The target was a protein involved in plasmid replication-relaxation from Umezawaea, or possibly one domain of it.

Target sequence: MTDGFTLADRIVALLGHFPNGLTDAQIASQLRVVHDQVNSRCRTLADAGILHRDDFGRPIMNSLVTELPRAEIRTNPSHEWYWEGNVLAELVRYFEMDGWVFLRGDRIMAQRAGRLLHVESKGFPTKRSTSDSKPPHPMEQAEAWYADSLLKVLRLRQDCPDDVVGIGLPDFVCYRELLADTSETLRAMRIDVFLVRAGGRVDCVANH

Starting minibinder sequence: SKKRERLLKHLAFLHRQRATIIRNYKALNLTDPKEKEAAKKKYKEDMAGADQRIAKAEKLLAEVEAQ

A model of the two together, with the target as the first chain:
Amino acid sequence: MTDGFTLADRIVALLGHFPNGLTDAQIASQLRVVHDQVNSRCRTLADAGILHRDDFGRPIMNSLVTELPRAEIRTNPSHEWYWEGNVLAELVRYFEMDGWVFLRGDRIMAQRAGRLLHVESKGFPTKRSTSDSKPPHPMEQAEAWYADSLLKVLRLRQDCPDDVVGIGLPDFVCYRELLADTSETLRAMRIDVFLVRAGGRVDCVANH
Amino acid sequence: SKKRERLLKHLAFLHRQRATIIRNYKALNLTDPKEKEAAKKKYKEDMAGADQRIAKAEKLLAEVEAQ
């Protein structure tokens, strides 16, 4: 079962392997998803400018719009180092310095040596909230964000068995504990972990 | 016409994708002969597909402009 948000990410990841695109039917077959759901999602992705739909003949082809990270994707000092945009920016810099060529500007999706890379990144929740009478603790939010990342990388591993798949997180004790609790499973699934520290250093905690 | 405008945008997209295929291939630094041969085969297939898409779109554009 895939919902609309998760299906969109799966379609984009798949099309990274096919620069000339795939039809709705080919996507549906490879992802094992109902054709009508694929058609609907591809139309939405095309409306958002993420896919290009070729309707000058039949069958209609869906191609990924390749967008490189903008030259201005940099840390924003108006935000904390652990803000999701700053974590993303540090990871983009890290992978570019390691020779990865990005295919999208809105996510960590890149190519090197004939392999694709996908890294799901998160920031760390803000420590304070004044909105509700009982605001959630940052630890509960961080756990939810980690769980979301796990689901996405498990889907990616299943859809893309030969790609590099990883999770990128700011280096906080609570994330380190969650990673330790799941470390043997991440290793078995060949899911890499990238920890971004204050000051921008990135460490890879990976199973080979 | 609307069709001509859509075809010009489509051609621009196809040329960008072709350039991306070339850029990604040139960025490879493979040492294993099996990997190098597989990458070369995929590159040739991707380039042929990109060239076919461009040629089809150019033919359609020429037909539209002859009206």

All structures described here, and every gain, loss or lack of change in binding, were computed rather than measured.

## Variant 1: I21W

I21W, in the binder's first helix, was predicted to improve binding over the starting design. Ile21 had packed against the target's Pro19, whereas tryptophan covered both Pro19 and Asn20. Binder residues Ala39 and Lys42 gained contact with the target's Ala113 and Gly114, while some contacts with its Ser63 and Thr66 were lost. The broad indole ring probably fitted this target loop better than the smaller, branched isoleucine. This variant became the current lead.

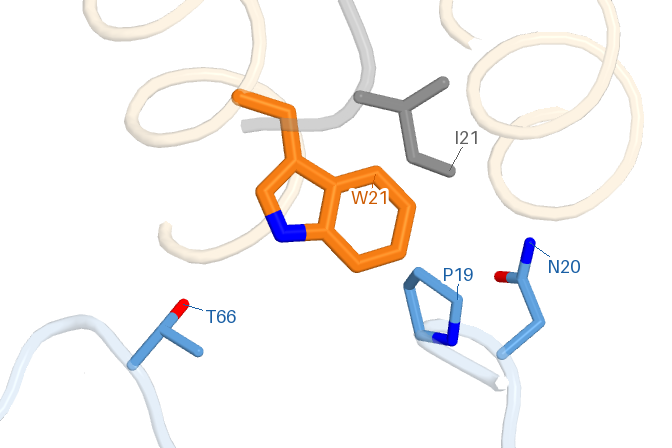
I21W beside target Pro19, Asn20 and Thr66, with the old side chain in gray, the new one in orange and target residues in blue. Dashes in these pictures mark polar contacts in a single prediction; the text goes by what most predictions agree on, which may be fewer bonds.

## Variant 2: F13L and R53K

The predicted effect of F13L in the first helix with R53K in the second was strongly negative. Phe13 had rested on the target's His52 and Val65, but leucine reached only His52. Lysine kept the contacts that binder Arg53 had made with the target's Asn20 but lost the hydrogen bond to its Ser63, perhaps because an amine cannot bridge partners as a guanidinium group can. Either loss could have mattered, and neither substitution was kept.

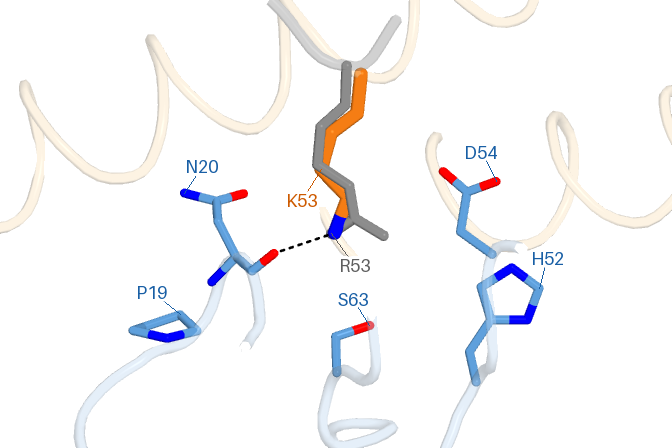
R53K with target Pro19, Asn20, His52, Asp54 and Ser63.

## Variant 3: A27S

A27S left predicted binding essentially unchanged. Alanine and serine at this first-helix position both only grazed the target's Val101, so the added hydroxyl apparently had little to engage. The current lead was retained.

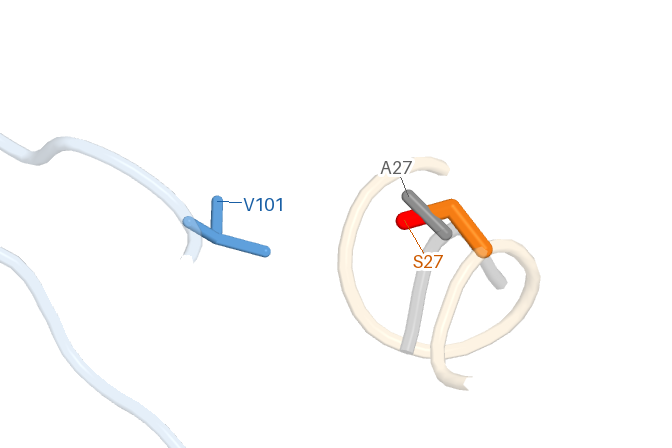
A27S near target Val101.

## Variant 4: L7V and K56Y

Combining L7V with K56Y had a neutral predicted effect. Valine in the first helix packed against the target's Phe56, as leucine had. In the second helix, lysine had brushed the target's Gly57, and tyrosine made only glancing contact with Gly57 and Phe56. Binder His10 and Ala39 lost packing against the target's His52 and Ala113, respectively, at no evident net cost. The pair was not adopted.

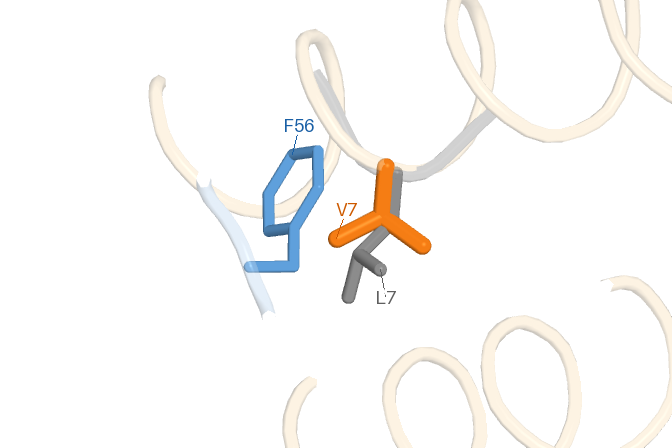
L7V beside target Phe56.

## Variant 5: H10K

With H10K, the design was predicted to bind far more weakly. His10, in the first helix, had hydrogen-bonded to the target's His52 and Asp54 and packed against both, as well as Phe56. The lysine variant could not be placed reliably on the target. A compact ring able to donate and accept hydrogen bonds probably suited this site in a way that a flexible, charged chain did not, despite the nearby aspartate. His10 was retained.

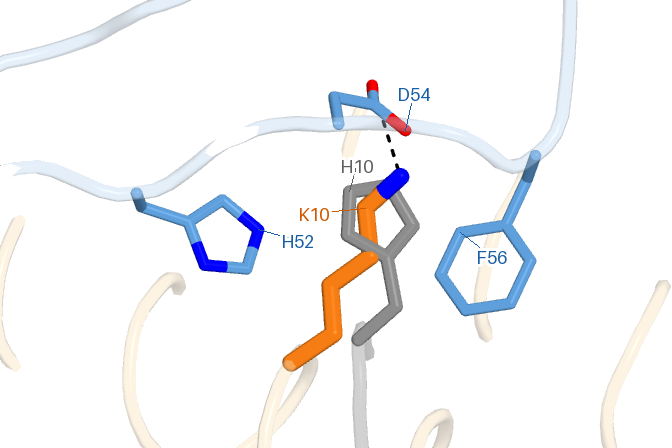
H10K with target His52, Asp54 and Phe56.

## Variant 6: A50L

The second-helix substitution A50L had a positive predicted effect. The binder's backbone at this position hydrogen-bonded to the target's Asn20 before and after, and the leucine side chain added no contact of its own. Elsewhere, binder Gln17 regained its hydrogen bond to the target's Thr66 and binder Arg53 added one to Asn20, while Ala39 lost contact with the target's Ala113. The benefit may therefore have been indirect, through a small adjustment of the helices. The variant, carrying I21W and A50L, became the current lead.

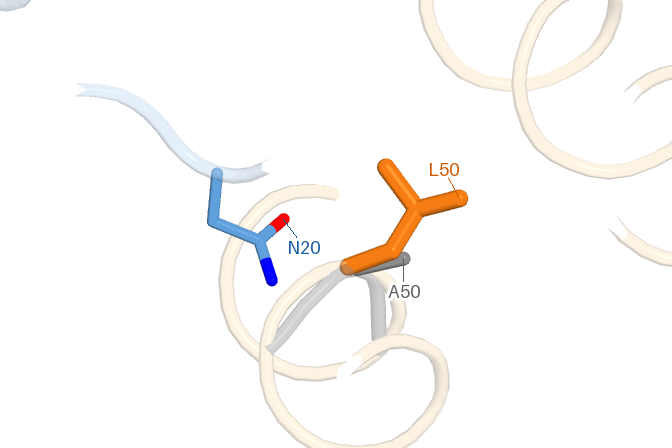
A50L beside target Asn20.

## Variant 7: W21N

W21N was predicted to impair binding severely. In the current lead, Trp21 packed against the target's Pro19 and Asn20 and also hydrogen-bonded to its Thr66. With asparagine, no dependable binding arrangement emerged. Asparagine can form hydrogen bonds, but it probably lacked the reach and nonpolar surface to span these residues. Tryptophan stayed in place.

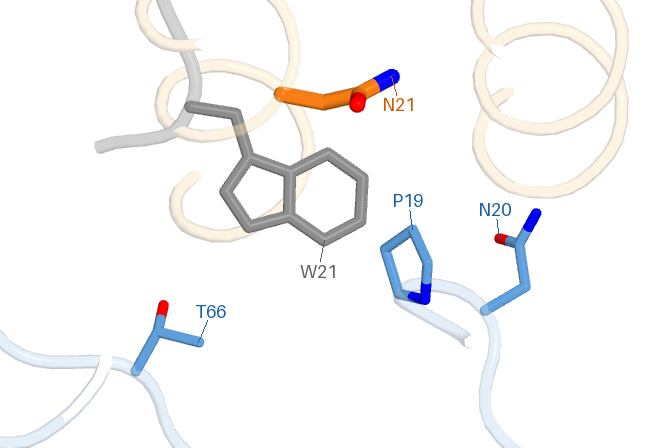
W21N with target Pro19, Asn20 and Thr66.

## Variant 8: Q17S and K42E

The variant carrying Q17S and K42E was predicted to bind much more weakly. Gln17 in the first helix had hydrogen-bonded to the target's Thr66, while Lys42 in the second had only skimmed its Pro19. The new complex was too uncertain for contacts to be assigned. Serine may have been too short to reach Thr66, but the charge reversal at position 42 could also have been responsible. Both substitutions were dropped.

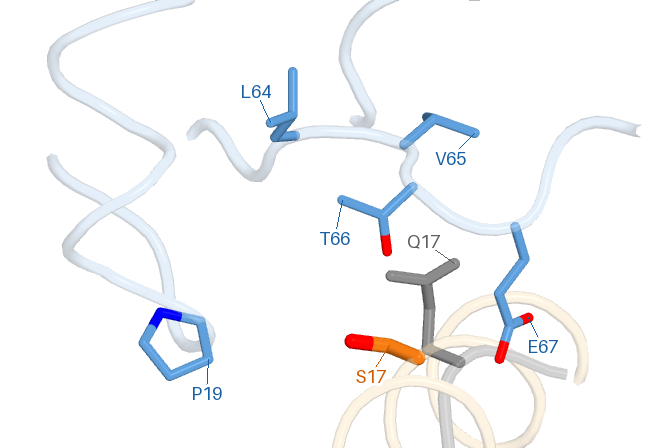
Q17S with target Pro19, Leu64, Val65, Thr66 and Glu67.

## Variant 9: F13L and E35D

Together, F13L and E35D were predicted to impair binding. Leucine this time preserved the packing of Phe13 against the target's His52 and Val65, and aspartate in the second helix touched the target's Ala113, as glutamate had. However, binder Gln17 lost its hydrogen bond to the target's Thr66. F13L had now appeared in two weaker variants, suggesting a preference for the aromatic ring, although it was never tested alone. The current lead was unchanged.

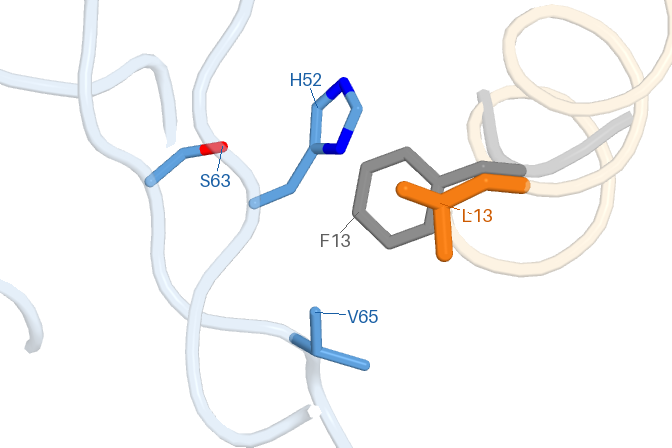
F13L with target His52, Ser63 and Val65.

## Variant 10: Q17M

For Q17M, the predicted effect was negative. Methionine packed against the target's Val65 and Thr66 but gave up the hydrogen bond that glutamine had made to Thr66. Because the two side chains are similar in length, this suggested that the polar amide was worth more here than added nonpolar contact. Gln17 was kept.

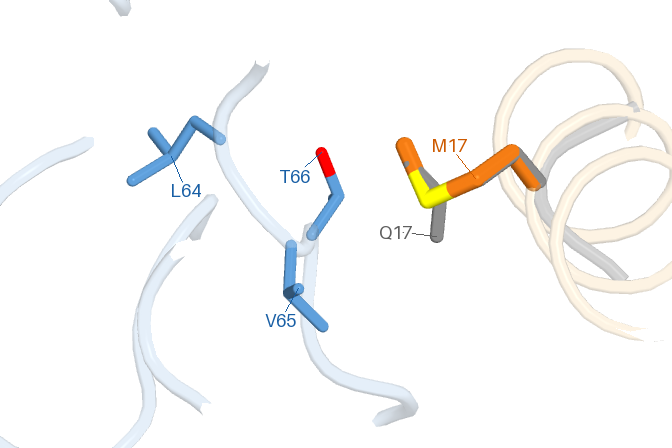
Q17M with target Leu64, Val65 and Thr66.

## Variant 11: L7F and N24Q

L7F and N24Q, both in the first helix, made no appreciable difference to predicted binding. Phenylalanine lay against the target's Phe56, as leucine had. Glutamine kept the packing of Asn24 against the target's Val101 and, being longer, reached the backbone of its Phe102 with a hydrogen bond. Binder Arg53 gained a salt bridge to the target's Asp54, while binder Arg6 and His10 shifted contacts from the target's Phe56 and Asp54 toward Asp55. The gains and losses may have offset each other, and the pair was not carried forward.

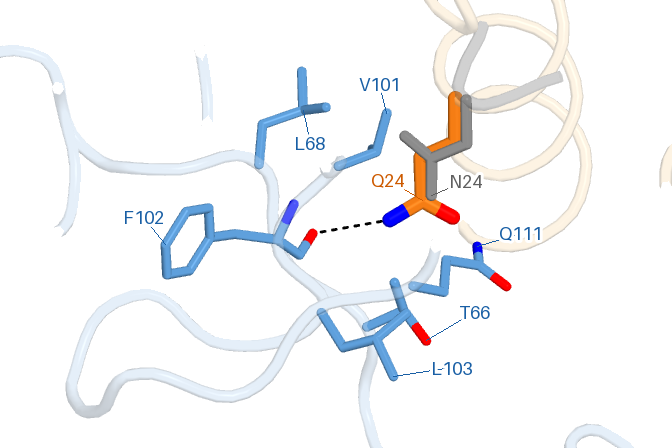
N24Q with target Thr66, Leu68, Val101, Phe102, Leu103 and Gln111.

## Variant 12: N24Q and L60A

When N24Q was paired with L60A, the design was predicted to bind more tightly. Gln24 again hydrogen-bonded to the backbone of the target's Phe102, and it packed against Leu68 as well as Val101. In the second helix, Leu60 had packed against the target's Phe56, which alanine scarcely reached. Binder Leu14 now met that ring instead, and Arg6 left it. Binder His10 exchanged packing against the target's Asp54 for a hydrogen bond to Asp55, and binder Arg53 formed a salt bridge with Asp54.

Removing bulk at position 60 may have let the helices settle differently around Phe56. N24Q had brought no gain alongside L7F, but neither substitution here was tested alone, so the credit belonged to the pair. Both were incorporated into the current lead.

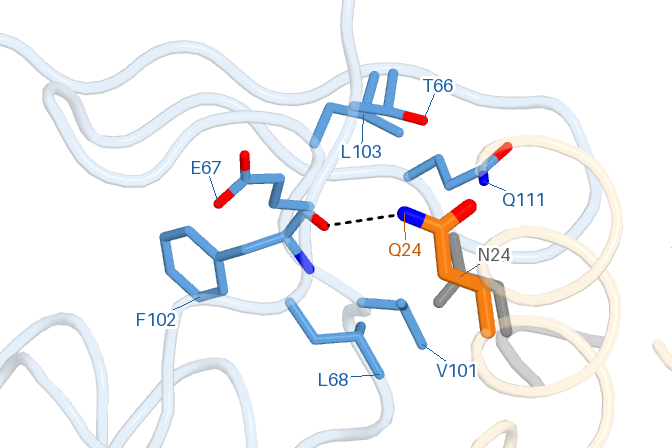
N24Q with target Thr66, Glu67, Leu68, Val101, Phe102, Leu103 and Gln111.

## Variant 13: W21I and G49Q

W21I with G49Q produced a strongly negative predicted effect. Isoleucine kept contact with the target's Pro19 but lost the tryptophan's packing against Asn20 and its hydrogen bond to Thr66. Glutamine in the second helix packed against Asn20, which glycine had hardly reached. The binder shifted on the target, losing the hydrogen bonds from its His10 to Asp55 and its Gln24 to Phe102, along with the packing of its Leu14 against Phe56. The result agreed with the earlier preference for tryptophan, though G49Q may have contributed. Neither was kept.

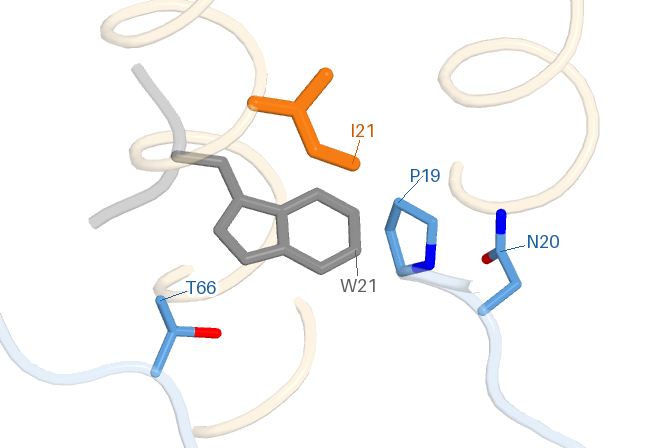
W21I with target Pro19, Asn20 and Thr66.

## Variant 14: K34E and A62E

Predicted binding stayed about the same with K34E and A62E. Neither second-helix position made sustained contact with the target before or after, which probably explained why the added negative charge was tolerated. The current lead was retained.

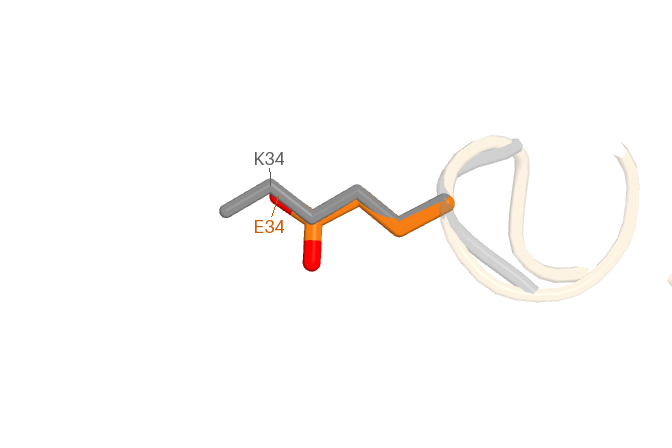
K34E, with no target residue close enough to be drawn.

## Variant 15: R23F

R23F, in the first helix, was predicted to impair binding sharply. Arginine had only grazed the target's Leu68, whereas phenylalanine packed against Leu68 and Pro69. Farther away, binder Leu14 and Lys56 lost contact with the target's Phe56, and binder Arg53 lost its salt bridge to Asp54. The new packing at the edge may have drawn the binder away from these more valuable interactions. The substitution was not adopted.

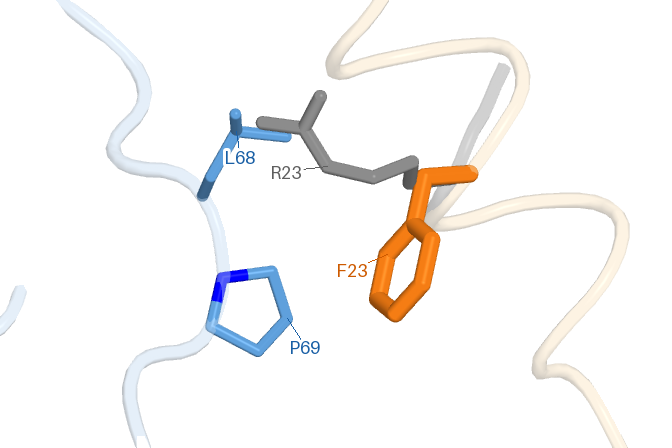
R23F beside target Leu68 and Pro69.

## Final design

The best design overall was variant 12, carrying I21W, N24Q, A50L and L60A. It was predicted to bind far more tightly than the starting design, and its interface was modelled with confidence.

Final sequence: SKKRERLLKHLAFLHRQRATWIRQYKALNLTDPKEKEAAKKKYKEDMAGLDQRIAKAEKALAEVEAQ

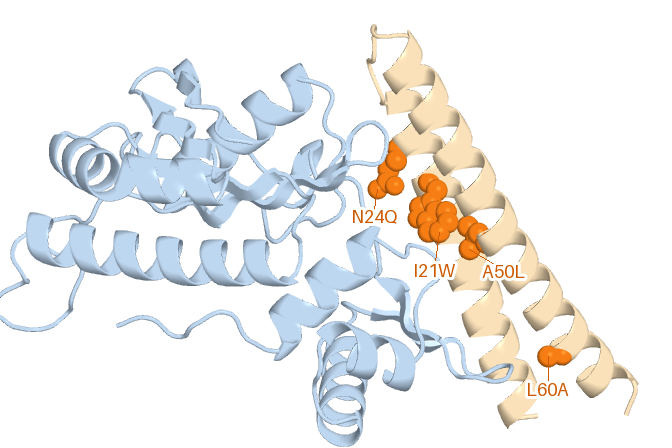
The final complex, with the target in pale blue, the binder in pale orange and the side chains that differ from the start as orange spheres.

## What the predictions favored

The clearest preferences lay along the binder's first helix. The predictions favored tryptophan at position 21, spanning the target's Pro19, Asn20 and Thr66, and histidine at 10, hydrogen-bonding to its His52 and Asp55. They also favored a long, polar glutamine at 17 facing Thr66. Evidence from paired substitutions supported phenylalanine at 13 against the target's His52 and Val65, and arginine at 53 linking its Asn20, Asp54 and Ser63.

Leucine at binder position 50 was favored, probably indirectly. So was the combination of glutamine at 24, reaching the backbone of the target's Phe102, with a small alanine at 60. In the final model, binder Leu7, Leu14, Lys56 and Ala57 packed around the target's Phe56, while binder Leu30, Glu35 and Lys42 met the stretch from Gln111 to Gly114. Position 7 appeared to accept hydrophobic side chains of various sizes, and positions 27, 34 and 62 tolerated the polar replacements tried.

The predictions argued against smaller residues at binder position 21, lysine at 10, loss of the amide at 17 and phenylalanine at 23. Added nonpolar contact was not favored where it came at the expense of existing hydrogen bonds or the interactions around the target's Asp54 and Phe56.